Student: The target is the ribonuclease P protein component: MKKKYRVKKADEFQTIIEHRKFVSCPSLVLYVKARKEDQSRIGISVGKKLGNAVVRNKTKRQVRMMFQEIYDFNENFDGILIVRKKFLEQSYSDNKKDLESLIKKVKIKKYA

The starting minibinder is: MESFEELLKKFSPEDASKLKSAIEKVIEALRENGGEIDAEEAMDYALDEAEDMSDDEMMEIFRAFWKILNELEQ

The predicted pose of the binder on its target:
Amino acid sequence: MKKKYRVKKADEFQTIIEHRKFVSCPSLVLYVKARKEDQSRIGISVGKKLGNAVVRNKTKRQVRMMFQEIYDFNENFDGILIVRKKFLEQSYSDNKKDLESLIKKVKIKKYA
Amino acid sequence: MESFEELLKKFSPEDASKLKSAIEKVIEALRENGGEIDAEEAMDYALDEAEDMSDDEMMEIFRAFWKILNELEQ
């Protein structure tokens, strides 16, 4: 996932979370806010307790790969994706289905 | 300006302790990295403390975390 598609600044994280809109499932939580730039941007958080640096970087890379496969970065929201412990207990395919479900919920709700 | 301690009073003693722990870990990581940490990595510390919370409690911890952290960098 290209760097222009990443939320990386502290004030951006604060702004998205202060919007108070999210969708969730047991493996993932997705915070959303109307996008700031000409393209959608996604930040990813994986708790340090979930594994060592190798495990966490692999997990972030898997999530970024899933977004590249299913997400249109012309969508009208920015997001912060929280990876929960259950994500590490599920297959790549099941996690990808969970992510697709959350993105669909965002589109249906129009992040109201 | 609102103090860190005043913001902590808005939470239960247990939640305030978790929030303080996450902030202290970020401050220590900043010291080790010459004053820089990317925002995704900083949030990982908050997530560790909020992992077992309900979705609404987790959101409130994250909101306070970023408010405090950004105010400390002023």
């Amino acid at each position: 996932m290209k760097k222009k598609y990443r939320v990386k600044k502290a004030d951006e994280f604060q702004t998205i979370i202060e919007h108070r809109k999210f969708v969730s499932c047991p493996s993932l939580v997705l915070y959303v806010k109307a996008r700031k730039e000409d393209q959608s941007r996604i930040g990813i958080s994986v708790g340090k307790k979930l594994g060592n640096a190798v495990v966490r970087n692999k997990t972030k890379r898997q999530v970024r790969m899933m977004f590249q496969e299913i997400y249109d970065f012309n969508e009208n929201f920015d997001g912060i994706l929280i990876v929960r412990k259950k994500f590490l207990e599920q297959s790549y395919s099941d996690n990808k289905k969970d992510l697709e479900s959350l993105i669909k919920k965002v589109k249906i709700k129009k992040y109201a | 300006m609102e103090s860190f301690e005043e913001l902590l009073k808005k939470f239960s003693p247990e939640d305030a302790s978790k929030l303080k722990s996450a902030i202290e870990k970020v401050i220590e990581a900043l010291r080790e990295n010459g004053g820089e940490i990317d925002a995704e990595e900083a949030m990982d510390y908050a997530l560790d403390e909020a992992e077992d919370m309900s979705d609404d409690e987790m959101m409130e911890i994250f909101r306070a975390f970023w408010k405090i952290l950004n105010e400390l960098e002023q």

Tutor: All structures and outcomes here are computed predictions, untested by experiment.

Student: What does D48E do? Binder Asp48 lies against target Gly47, Lys48 and Lys49, hydrogen-bonding to both lysines' backbones.

Tutor: Predicted binding is about the same, so the edit is dropped. Glutamate loses those side-chain bonds but still touches both lysines.

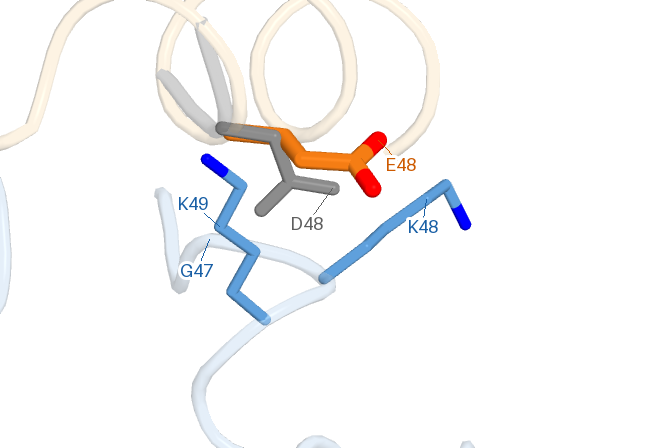
D48E beside target Gly47, Lys48 and Lys49, with the old side chain gray, the new orange and target residues blue. Here and below, any dashes link polar atoms that lie close in one sampled model; the text goes by what most predictions agree on, which may be fewer bonds.

Student: And E41Y? Binder Glu41 only grazes target Lys48.

Tutor: The modelled interface holds level, and the parent sequence stays. Tyrosine hydrogen-bonds to target Asn57, apparently to little benefit.

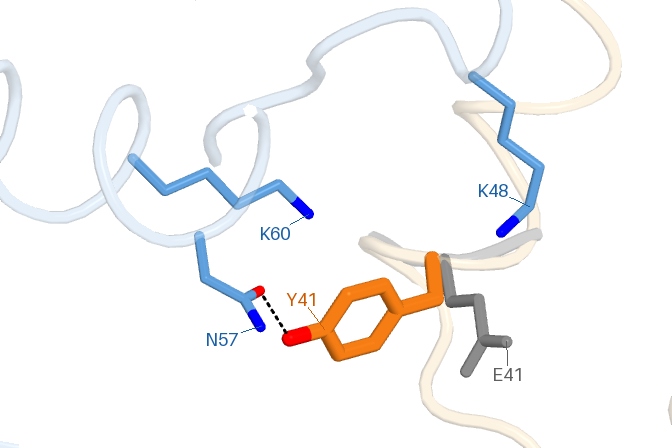
E41Y near target Lys48, Asn57 and Lys60.

Student: What about E60Q, where the glutamate forms a salt bridge with target Arg20?

Tutor: It is computed to be neutral and is left out. Glutamine makes no lasting contact, suggesting the bridge is dispensable.

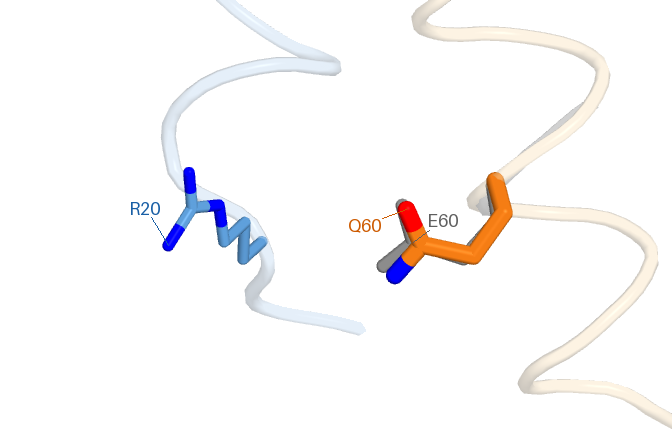
E60Q beside target Arg20.

Student: Next is E40K+E41D+F62D. Binder Glu40 contacts target Phe13, Gly43 and Ile44 and pairs with Lys60 and Arg64. Binder Glu41 is peripheral, while Phe62 rests on target Ile17, Tyr31 and Ile82.

Tutor: This candidate is expected to be a far weaker binder, with no reliable placement. Lysine facing positive charges and aspartate in a hydrophobic patch are both plausible causes.

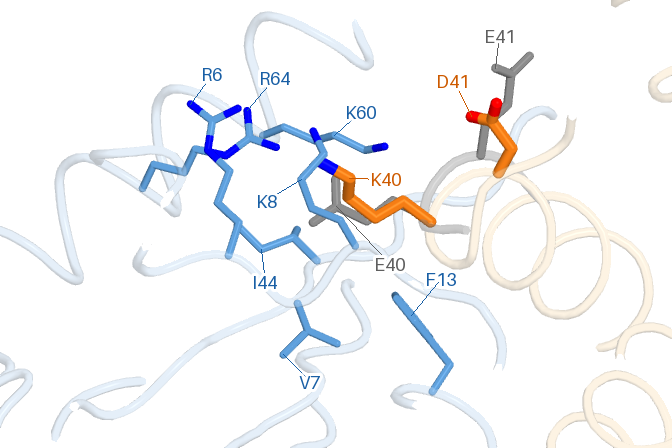
E40K+E41D overlaid on the parent pose, near target Phe13, Lys60 and Arg64.

Student: How does D48Y fare, replacing the aspartate that bonds to the backbone of target Lys48 and Lys49?

Tutor: Predicted binding hardly moves, so aspartate stays. Tyrosine, like glutamate, still touches both lysines, which may explain the tolerance.

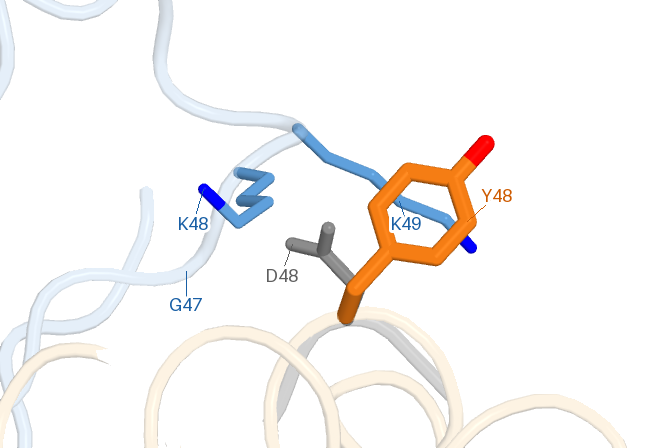
D48Y beside target Gly47, Lys48 and Lys49.

Student: And M43V+D48P+E51P? Besides that aspartate, it replaces binder Met43, which contacts target Phe13, Ile17, Ser45, Ile80 and Ile82, and binder Glu51, which skims the surface around target Arg84.

Tutor: The modelled interface deteriorates severely, leaving no dependable arrangement. Prolines probably disrupt the binder's third helix, and valine may be too short to replace methionine.

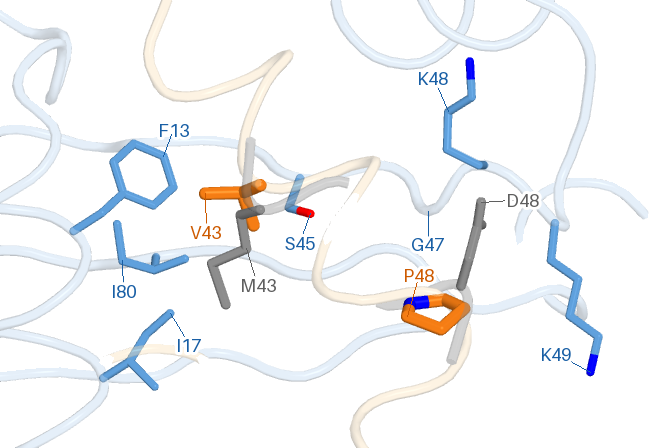
M43V+D48P with target Phe13, Ile17, Lys48 and Ile80.

Student: What of M58I? Binder Met58 only brushes target Tyr31 and Ile82.

Tutor: It is predicted to diminish binding greatly. Isoleucine still brushes target Tyr31, while binder Arg63 loses its packing against target Ile17 and Arg20. Direct contacts explain little; perhaps the branched side chain disturbs the fourth helix.

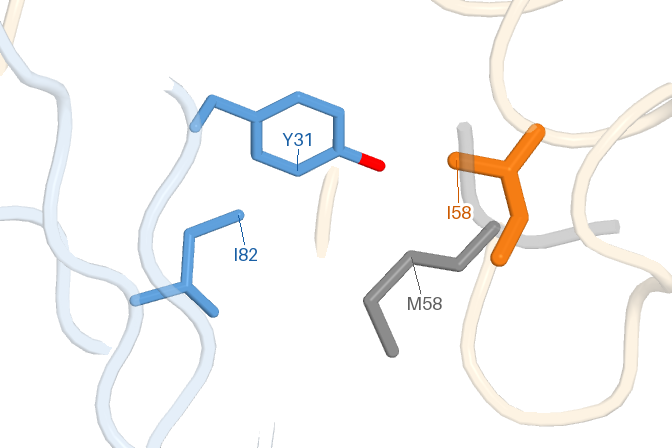
M58I near target Tyr31 and Ile82.

Student: And E73L, where the glutamate has no lasting target contact?

Tutor: The modelled interface improves, and this becomes the parent sequence. Leucine makes no lasting contact here either, so contacts don't explain the gain.

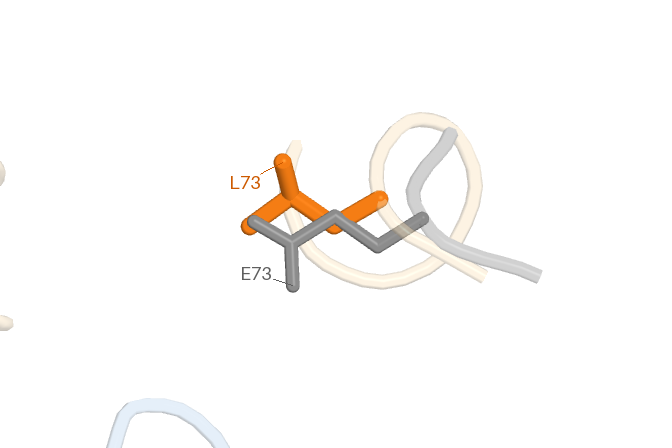
E73L, with no target residue close enough to draw.

Student: What about E40L? Binder Glu40 touches target Phe13, bonds to the Ile44 backbone and pairs with Lys60 and Arg64.

Tutor: This edit is predicted to boost binding and is kept. Leucine lies against target Phe13, Gly43, Ile44 and Ser45, while binder Leu30 and Arg31 gain contact with target Tyr5. Nonpolar packing may suit this spot better than a charge that must shed water.

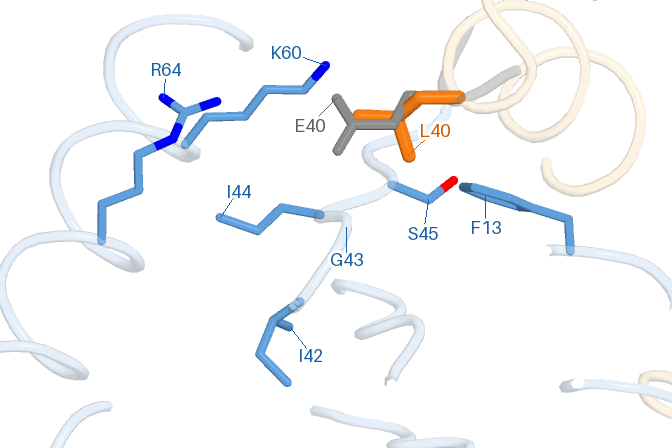
E40L among target Phe13, Gly43, Ile44, Ser45, Lys60 and Arg64.

Student: Next is E36L+D55N+L69F. Binder Glu36 pairs with target Arg6, and binder Leu69 grazes target Val7. Binder Asp55 touches target Phe22, hydrogen-bonds to Ser24 and pairs with Arg84.

Tutor: The combination is computed to be highly unfavorable, and its position on the target is uncertain. Removing acidic partners of the target's arginines may be responsible, though no edit is isolated.

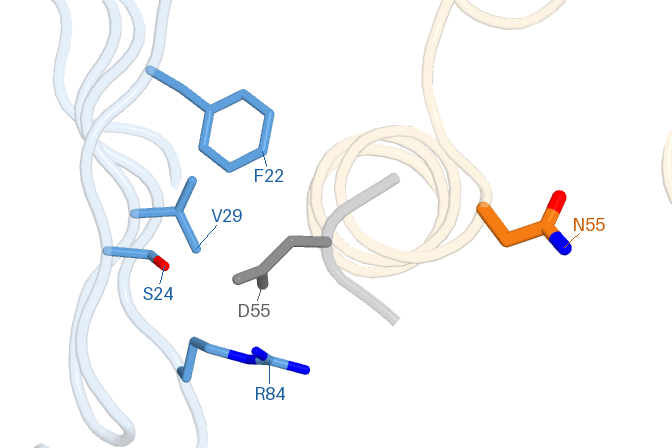
D55N overlaid on the parent pose, near target Phe22, Ser24 and Arg84.

Student: What if D55E alone changes that contact with target Phe22, Ser24 and Arg84?

Tutor: A weaker binder is expected. Glutamate keeps those partners and adds target Val29 and Tyr31, but binder Met59 loses target Phe22. The extra length may displace neighboring packing.

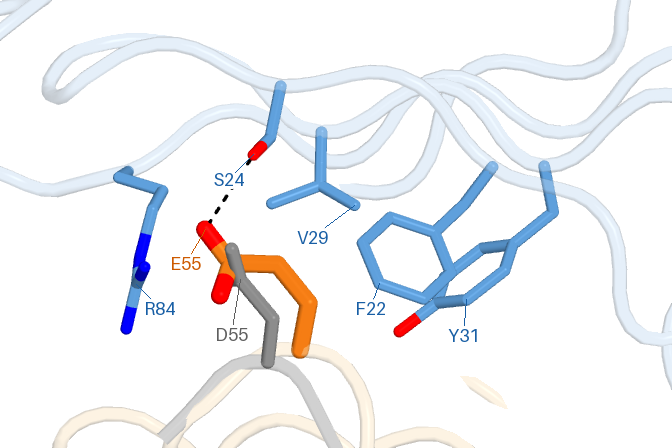
D55E among target Phe22, Ser24, Val29, Tyr31 and Arg84.

Student: And I27V+L30Y+D48S? Binder Ile27 and Leu30 touch target Tyr5, the leucine also reaches Val7, and binder Asp48 meets target Gly47 through Lys49.

Tutor: The modelled interface deteriorates sharply. Valine and tyrosine make no stable contact, serine holds only target Lys48, and bonds to target Arg6 disappear. A looser grip on the target's N-terminal stretch may contribute.

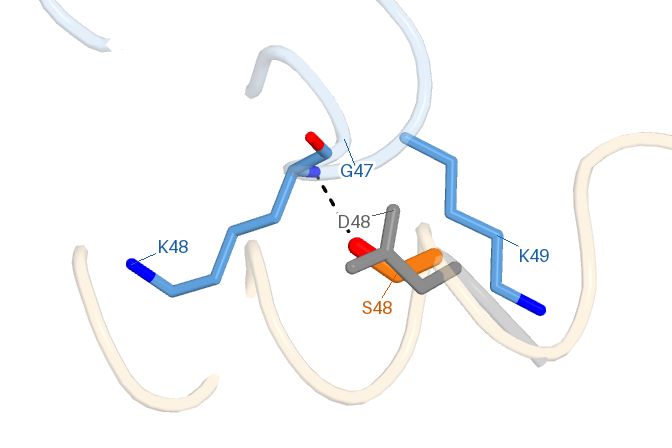
D48S beside target Gly47, Lys48 and Lys49.

Student: How about D55E+M59E+L73M? Binder Asp55 pairs with target Arg84, binder Met59 rests on target Arg20, Phe22 and Tyr31, and binder Leu73 now touches target Tyr5.

Tutor: Together they are predicted to diminish binding greatly. Binder Glu55 keeps its bridge and Met73 touches target Tyr5 and Val7, but binder Glu59 retains only target Arg20. Losing the aromatic contacts plausibly adds to the cost of D55E.

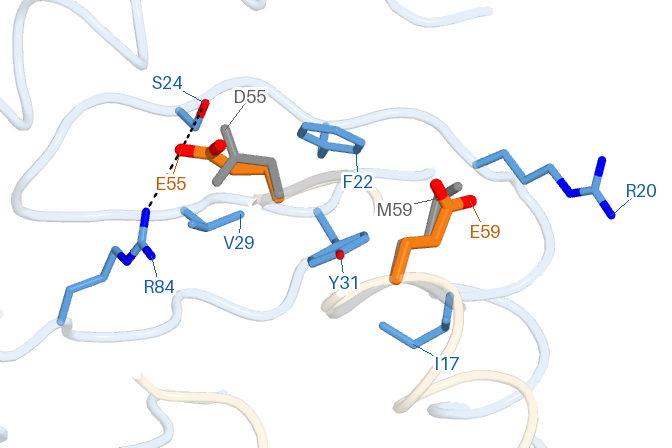
D55E+M59E with target Arg20, Phe22, Tyr31 and Arg84.

Student: Next is E51Q+R63I+W66M. Binder Glu51 bonds through its backbone to target Arg84. Binder Arg63 contacts target Ile17, Glu18 and Arg20, and binder Trp66 covers target Val7, Ala10, Phe13 and Gln14.

Tutor: This candidate is expected to be a stronger binder and becomes the parent sequence. Glutamine keeps the backbone bond, and methionine touches target Ala10 and Gln14. Isoleucine keeps arginine's packing, giving up a salt bridge to target Glu18 but removing a positive charge beside Arg20. That relief may help, though the edits' effects cannot be separated.

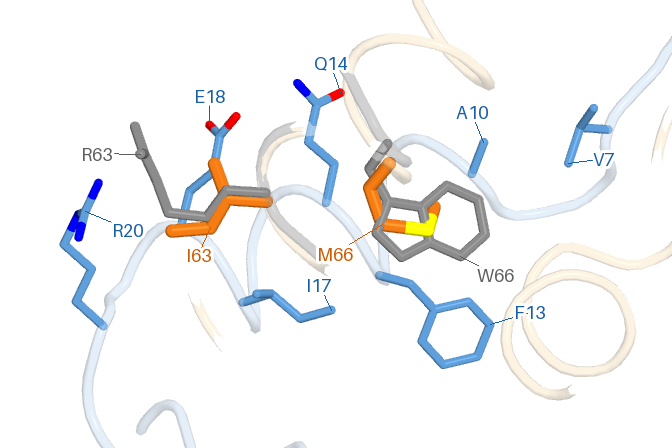
R63I+W66M with target Ala10, Gln14, Ile17, Glu18 and Arg20.

Student: And D38P+L40M+K67R? Binder Asp38 skims target Val7 through Lys9, binder Leu40 sits against target Phe13 and Gly43 through Ser45, and binder Lys67 grazes target Gln14.

Tutor: The set is computed to be unfavorable. Methionine keeps leucine's partners and arginine pairs with target Glu18, but binder Ile37 and Leu69 lose target Val7. Proline might distort the binder's short strand, though the cause is unresolved.

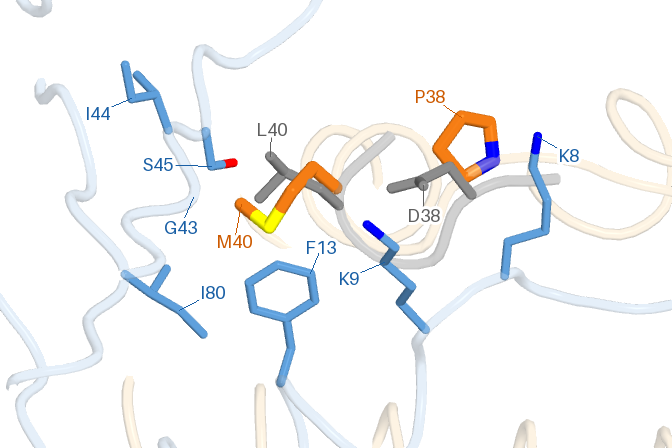
D38P+L40M near target Lys8, Lys9, Phe13 and Ile44.

Student: What does the reversal L40E do, replacing the leucine against target Phe13?

Tutor: It is predicted to diminish binding, so leucine stays. The salt bridges to target Lys60 and Arg64 return, but contacts with target Tyr5 and Arg6 are lost. This again suggests a preference for nonpolar packing here.

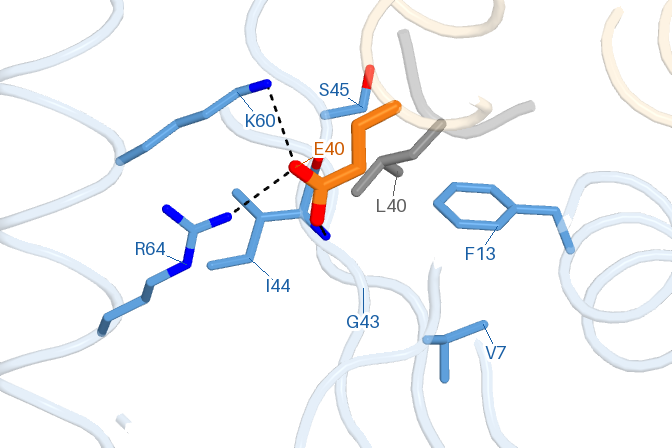
L40E among target Phe13, Ile44, Lys60 and Arg64.

Student: What about D56N+K67R+N70V? Binder Asp56 and Lys67 graze target Phe22 and Gln14 respectively, while binder Asn70 touches target Ala10 and hydrogen-bonds to Gln14.

Tutor: Computed binding is essentially unchanged, and the parent sequence stands. Asparagine remains peripheral, arginine pairs with target Glu18, and valine meets target Ala10, Asp11 and Gln14. These contacts may simply offset the lost hydrogen bond.

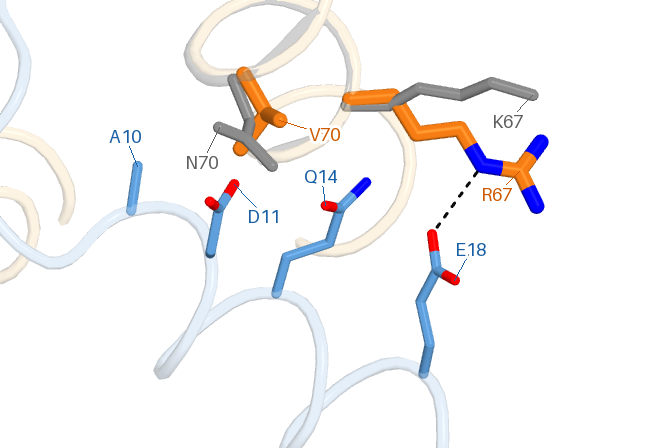
K67R+N70V near target Ala10, Asp11, Gln14 and Glu18.

Student: And D38P+L40M+L47N? Alongside the positions near target Lys8 and Phe13, it changes binder Leu47, which lies on target Ser45, Val46, Gly47 and Ile82.

Tutor: The modelled interface comes out about even, so these edits are not kept. Asparagine hydrogen-bonds to target Ser45 and the Val83 backbone, possibly compensating for lost packing.

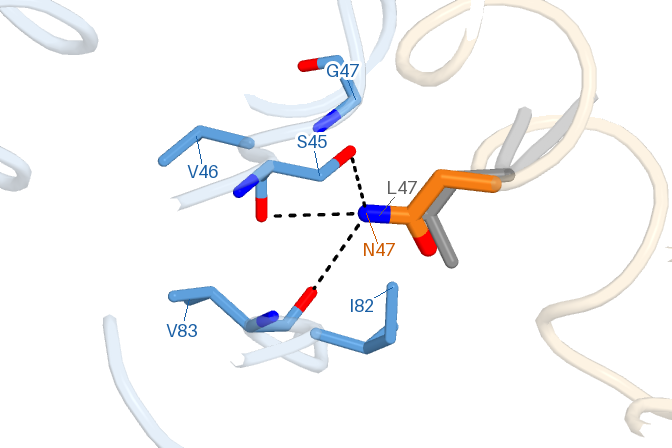
L47N among target Ser45, Val46, Gly47, Ile82 and Val83.

Student: Which candidate is best overall?

Tutor: The one carrying E40L+E51Q+R63I+W66M+E73L, expected to be a far stronger binder than the start: MESFEELLKKFSPEDASKLKSAIEKVIEALRENGGEIDALEAMDYALDEAQDMSDDEMMEIFIAFMKILNELLQ

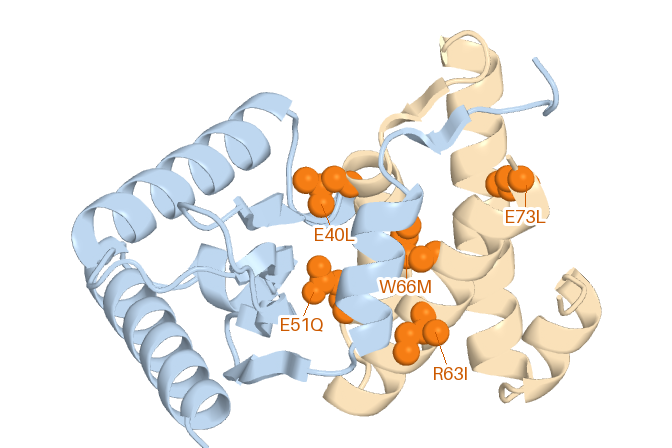
The final complex, with the target pale blue, the binder pale orange and changed side chains as orange spheres.

Student: What does this target want from a binder?

Tutor: The predictions favor a nonpolar center, with binder Leu40, Met43 and Phe62 covering target Phe13, Ile17, Ile80 and Ile82, and binder Met59 on target Phe22 and Tyr31. Of these, only position 40 is edited alone. Binder Gln51, Ile63 and Met66 are favored as a group, and Leu73 for unclear reasons.

Around that center, they favor the short acid Asp55 facing target Arg84, binder Leu30 on target Tyr5, and the binder's Glu36 and Ile37 strand paired with target Arg6 through Lys8. Binder positions 41, 48 and 60 tolerate some variation. The predictions argue against charges at binder positions 40, 59 and 62, isoleucine at 58, glutamate at 55 and prolines within the third helix, although the evidence on 59, 62 and the prolines comes only from combined edits.